Student: The target is the protein component of bacterial ribonuclease P: MSVSKRIYTSSFLCFASKNKNPVSEYIISISTKVQKSAVKRNRIKRIIREALRQLLPTLPSPVDCRIFVKKDCSGKKTQDVLKELEVLKTV

The starting nanobody, numbered sequentially along its chain, is: QVQLVESGGGLVQAGGSLRLSCAASGSVSDILAEGWYRQAPGKQRDFLAVIISGGETVYADSVKGRFTISRDNAKNTAYLQMNSLKVEDTAVYYCAAELFGEDIGEYWGQGTQVTVSS

Folding the sequences together gives this model.
Amino acid sequence: MSVSKRIYTSSFLCFASKNKNPVSEYIISISTKVQKSAVKRNRIKRIIREALRQLLPTLPSPVDCRIFVKKDCSGKKTQDVLKELEVLKTV
Amino acid sequence: QVQLVESGGGLVQAGGSLRLSCAASGSVSDILAEGWYRQAPGKQRDFLAVIISGGETVYADSVKGRFTISRDNAKNTAYLQMNSLKVEDTAVYYCAAELFGEDIGEYWGQGTQVTVSS
């Protein structure tokens, strides 16, 4: 089993592996260099969490992933982020 | 854009240590992440470790506890300290950087050979 997989999308750099725990886990990190406003960083996190909430149960097994935001996606809809993160199905 | 130059590879006995360096030049203020990867002959390139611009680190389970990534911001250089080396650590080791901003994208060094002998 792969211990880690690096996944690139237009908005995200992700590091993921199959999780030994029965539920998926994630950490979302956003640098102030990407977005200085805490309000907008919290909005970005909220959008990503909602996308993950919808996507993660559809995966064949639980994953452990760390998501680093590389561009401001505060203007994106949840469905756009969900489509970007569908590559997690390849973990 | 950035240029990455690895150094510090070579021949080492099993159980030994090496420190790899990755010197970055160019648009270094736009670096979001720097990481180390390796590729043995006939195998896929494997992720080893990454350090994010804020200092957070992520390690592959296979090297956790043996390898340490760090960065000297004044020198724009990332390091991979490799301890307790095994023959199966033999590979070409690559540094890569992920940039945000105007030069968004992935940038790779040329690779440095590490050979671990028994």

Tutor: All structures and shifts in binding here are computed predictions, with no measurement to confirm them.

Student: Binder residue I52, in CDR2, rests against target F68. What does I52R do?

Tutor: It is predicted to be strongly deleterious, and no reliable binding pose emerges. Arginine probably suits this spot poorly, replacing a compact hydrophobic contact with a long, charged side chain near an already basic surface.

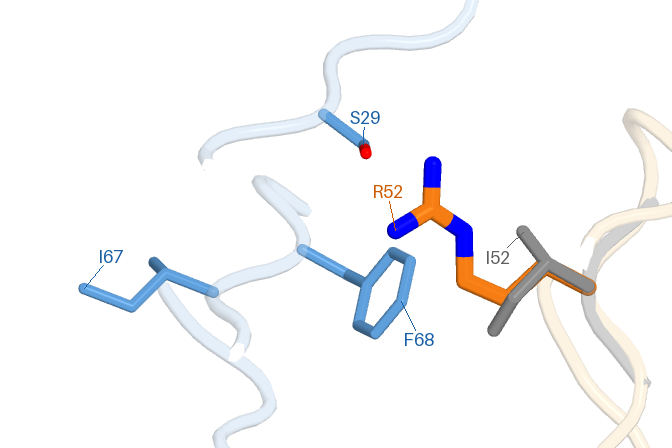
I52R overlaid on the parent's pose near target S29, I67 and F68, with the old side chain gray, the new one orange and target residues blue. The close-ups each come from a single predicted structure, whose polar contacts are dashed; a bond that most other predictions lack is treated as absent in the text.

Student: In CDR3, E98 lies against target Y8, L13 and K70, forming a salt bridge with that lysine. How about E98I?

Tutor: This change is also predicted to be strongly deleterious, leaving the complex uncertain. Isoleucine could offer hydrophobic contact, but it cannot pair with a positive charge, which likely matters here.

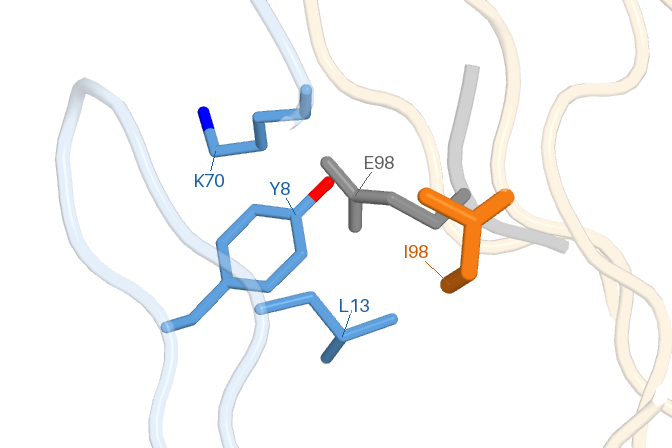
E98I with target Y8, L13 and K70.

Student: Y59 in CDR2 only grazes target S4. What happens with Y59D?

Tutor: The candidate is predicted to be neutral, so the parent sequence stays. D59 makes no lasting contact, suggesting that an added negative charge achieves little without a partner in reach.

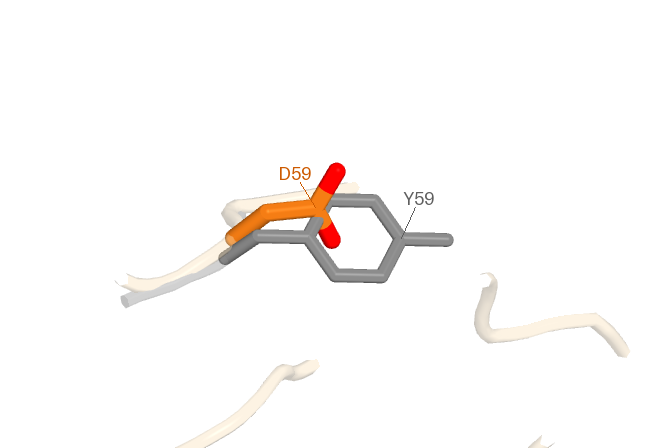
Y59D, with no target residue close enough to draw.

Student: F100 in CDR3 leans on target K33 and V34. And F100N?

Tutor: That is predicted to be severely deleterious, with no dependable pose. Short, polar asparagine may be unable to cover the valine and the lysine's hydrocarbon stem as the ring does.

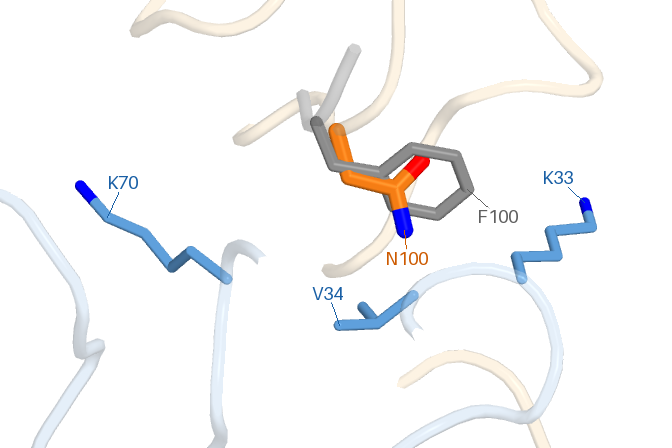
F100N with target K33, V34 and K70.

Student: In CDR1, L32 sits against target K70. What comes of L32T?

Tutor: It too is predicted to be strongly deleterious, and the binder cannot be placed with confidence. Threonine is shorter, more polar and branched next to the backbone, so it probably fills leucine's space poorly.

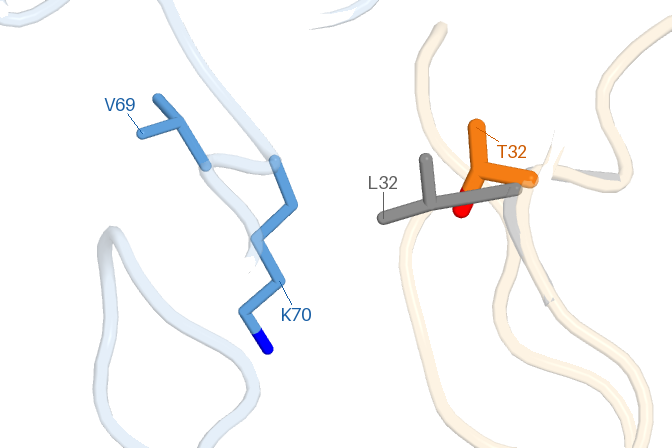
L32T overlaid on the parent's pose near target V69 and K70.

Student: V58 in CDR2 touches target F15 and F68. What about V58F?

Tutor: V58F is predicted to be beneficial, and this candidate becomes the parent sequence. F58 keeps both aromatic partners and also reaches target M1, V3 and R66. Elsewhere, binder L32 gains contact with target L13, binder F100 meets target K70, and binder Y59 forms a backbone hydrogen bond with target M1. The larger ring plausibly covers surface that valine leaves exposed.

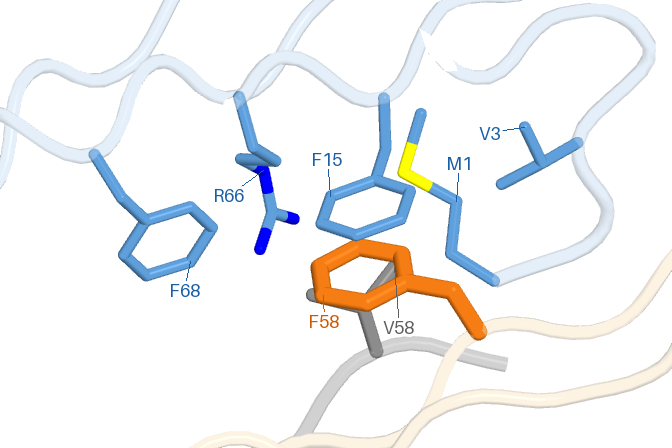
V58F with target M1, V3, F15, R66 and F68.

Student: Back at binder E98, with its contacts to target Y8, L13 and K70, how does E98D fare?

Tutor: This is predicted to be beneficial, so the parent sequence now carries V58F+E98D. D98 still touches Y8 and L13, but its salt bridge goes to target R6. Binder G101 gains a backbone hydrogen bond with target K70, while the Y59 bond to target M1 and binder I104's contact with K70 disappear. The shorter acid may let CDR3 settle more closely while keeping the charge that isoleucine lacks.

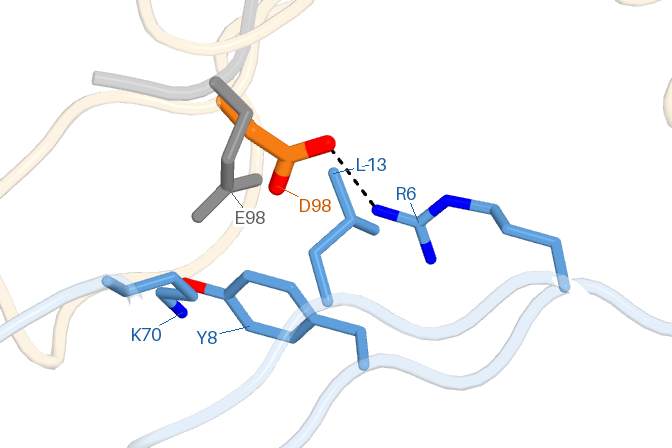
E98D with target R6, Y8, L13 and K70.

Student: E102 in CDR3 just brushes target Y8 and K70. What does E102D give?

Tutor: A change predicted to be neutral, which is not carried forward. D102 does form a salt bridge with target K71, but such a pair may earn little if water competes for both charges.

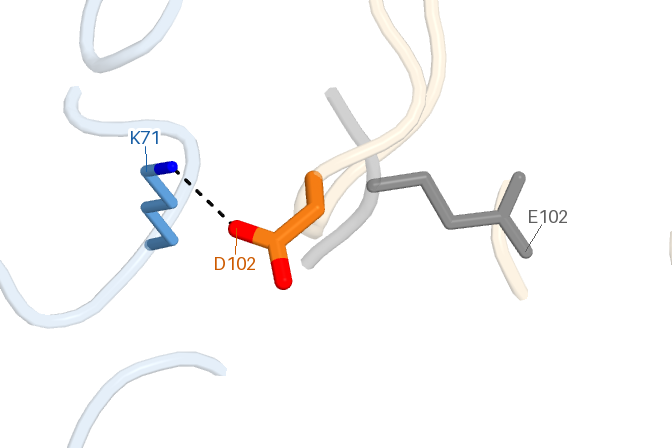
E102D with target K71.

Student: Binder L32 now contacts target L13, F68 and K70. How about L32V?

Tutor: It is predicted to be strongly deleterious, yielding no trustworthy pose. Valine is nonpolar, so polarity alone seems unable to explain the threonine result. Both are short and branch early, and probably lack leucine's reach.

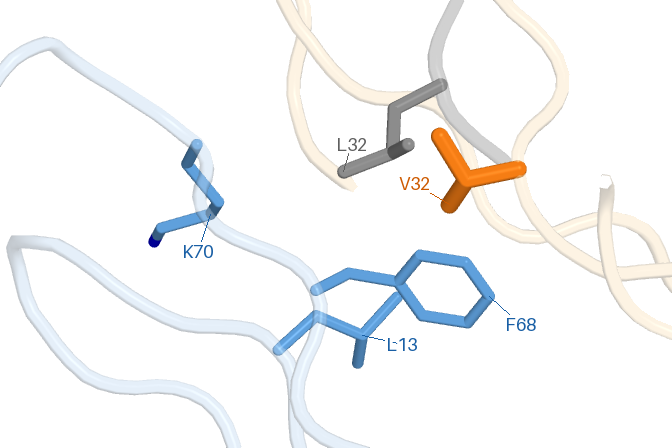
L32V with target L13, F68 and K70.

Student: I104 in CDR3 makes a backbone hydrogen bond to target Y8. What follows from I104T?

Tutor: The swap is predicted to be neutral, and the parent sequence stands. T104 only skims Y8, so neither that bond nor the isoleucine side chain appears essential.

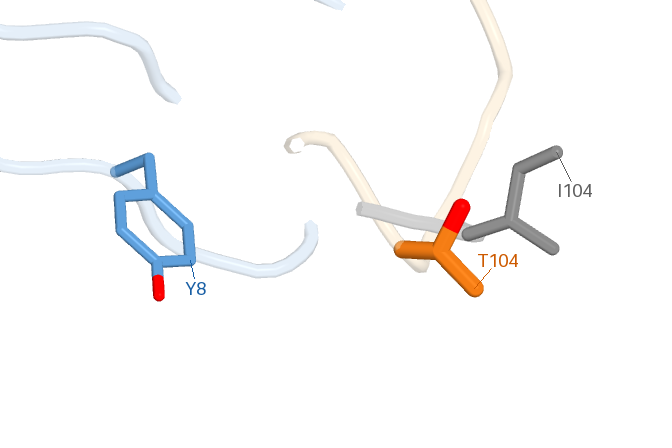
I104T with target Y8.

Student: And L32F, at the leucine against target L13, F68 and K70?

Tutor: This candidate is predicted to be deleterious, though less so than valine. F32 keeps those partners and adds target V69. Binder I52 and E56 gain contacts with target F15 and F68, respectively, but binder F47 loses F15. Binder D98 also leaves target L13 and switches its salt bridge from R6 to K70. The ring's bulk may unsettle the surrounding fit.

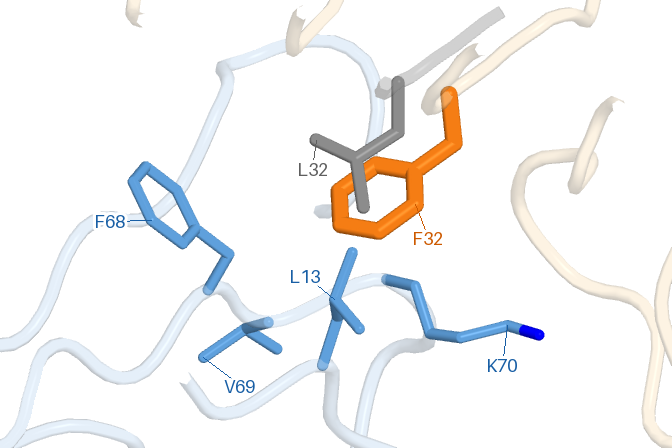
L32F with target L13, F68, V69 and K70.

Student: E106 in CDR3 lies along target R6 and forms a salt bridge with it. What about E106A?

Tutor: E106A is predicted to be neutral and is not kept. Alanine hardly reaches R6, and binder L32 loses contact with target L13. Binder D98 also pairs with R6, which may make this second acid dispensable.

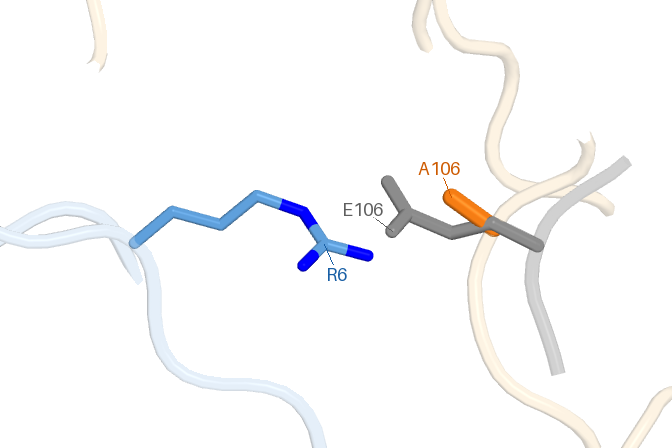
E106A with target R6.

Student: What does L32M do where binder L32 meets target L13, F68 and K70?

Tutor: It is predicted to be deleterious. M32 touches the same residues, and binder I52 gains target F15, so the contacts do not explain the drop. Flexible methionine may cost more to hold in place than leucine.

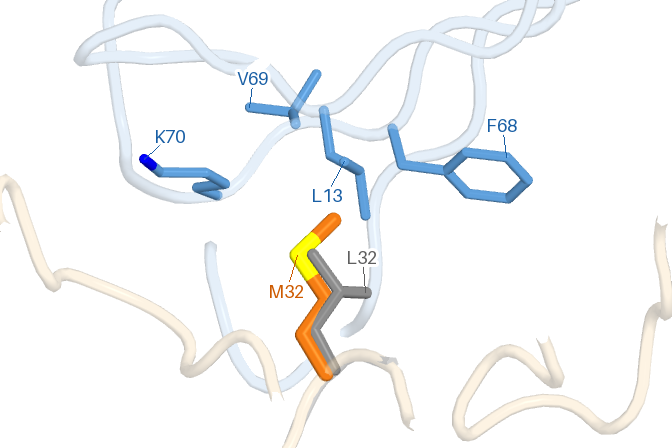
L32M with target L13, F68, V69 and K70.

Student: Binder D98 pairs with target R6 and rests on Y8 and L13. How does D98Y turn out?

Tutor: The change is predicted to be severely deleterious, without a convincing pose. Like isoleucine, tyrosine removes the negative charge, and its ring may also crowd the site. Together, the variants suggest that this position needs an acid, preferably a short one.

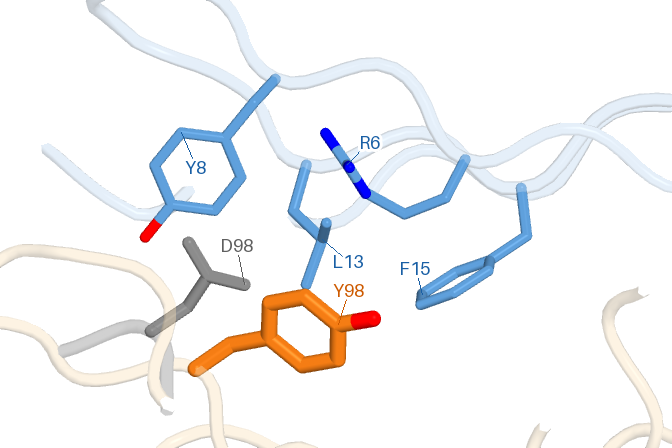
D98Y with target R6, Y8, L13 and F15.

Student: G105 in CDR3 has only a glancing contact with target Y8. And G105V?

Tutor: That is predicted to be neutral, leaving the parent sequence unchanged. V105 makes a backbone hydrogen bond to Y8, and binder I52 picks up target F15. There seems to be room for a side chain, but little reward for it.

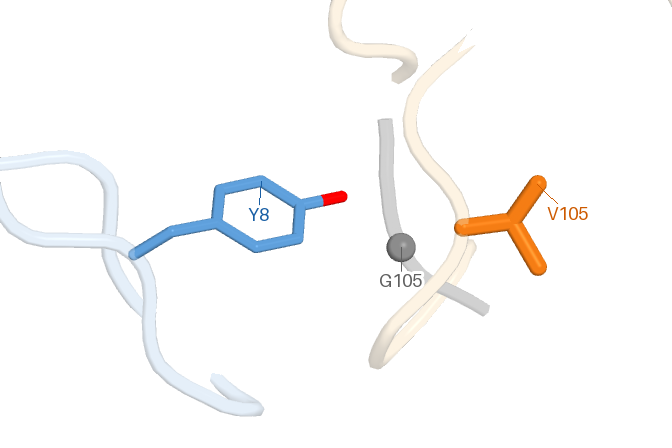
G105V with target Y8.

Student: Binder F100 now covers target S31, K33 and V34. What happens with F100Q?

Tutor: It is predicted to be neutral, so F100 stays. Q100 lies against target K33 and K70. Binder I104 gains target K70 and K71, and binder Y59 regains its backbone bond to target M1, while binder L32 loses K70. A ring therefore seems optional. Glutamine may have the reach that asparagine lacks, although those candidates come from different parent sequences, which weakens the comparison.

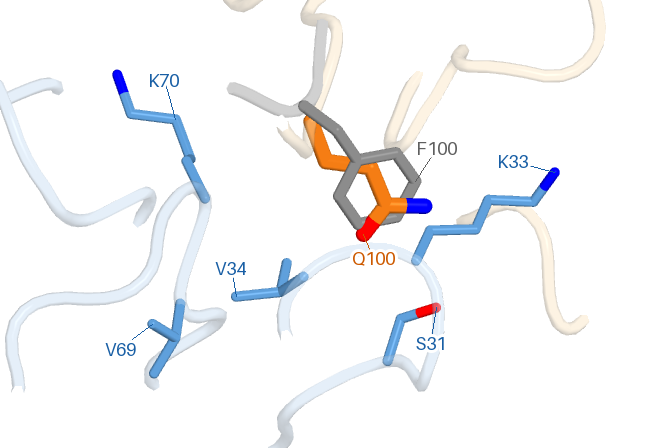
F100Q with target S31, K33, V34, V69 and K70.

Student: Which design comes out best overall?

Tutor: V58F+E98D, which is predicted to be strongly beneficial relative to the start, with moderate confidence in its modelled interface: QVQLVESGGGLVQAGGSLRLSCAASGSVSDILAEGWYRQAPGKQRDFLAVIISGGETFYADSVKGRFTISRDNAKNTAYLQMNSLKVEDTAVYYCAADLFGEDIGEYWGQGTQVTVSS

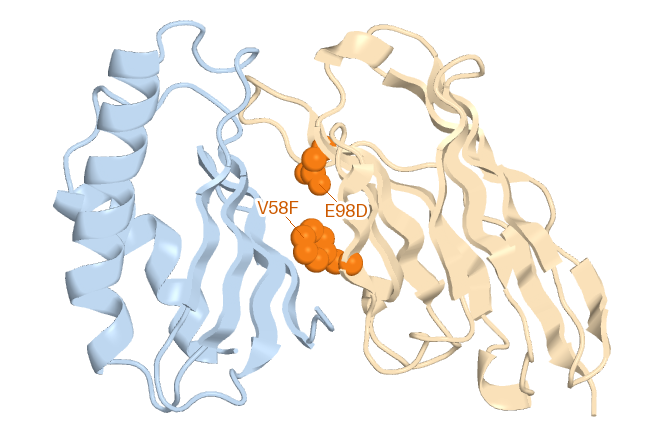
The whole final complex, with the target pale blue, the binder pale orange and the side chains that differ from the start as orange spheres.

Student: So what does this target want from a binder?

Tutor: The predictions favor hydrophobic coverage of its strands, with a well-placed acid alongside. Binder F47, V50, I52 and F58 cover target F15 and F68, with phenylalanine preferred to valine at 58. Position 32 favors leucine against target L13, F68 and K70. Position 98 favors aspartate, touching target Y8 and L13 and pairing with R6, which also hydrogen-bonds to binder Y37. Position 100, beside target K33, accepts phenylalanine or glutamine.

They argue against arginine at 52, shorter, bulkier or more flexible replacements at 32, uncharged residues at 98 and, more tentatively, asparagine at 100. Binder positions 59, 102, 104, 105 and 106 tolerate the changes tried, and a new salt bridge or hydrogen bond there does not by itself improve predicted binding.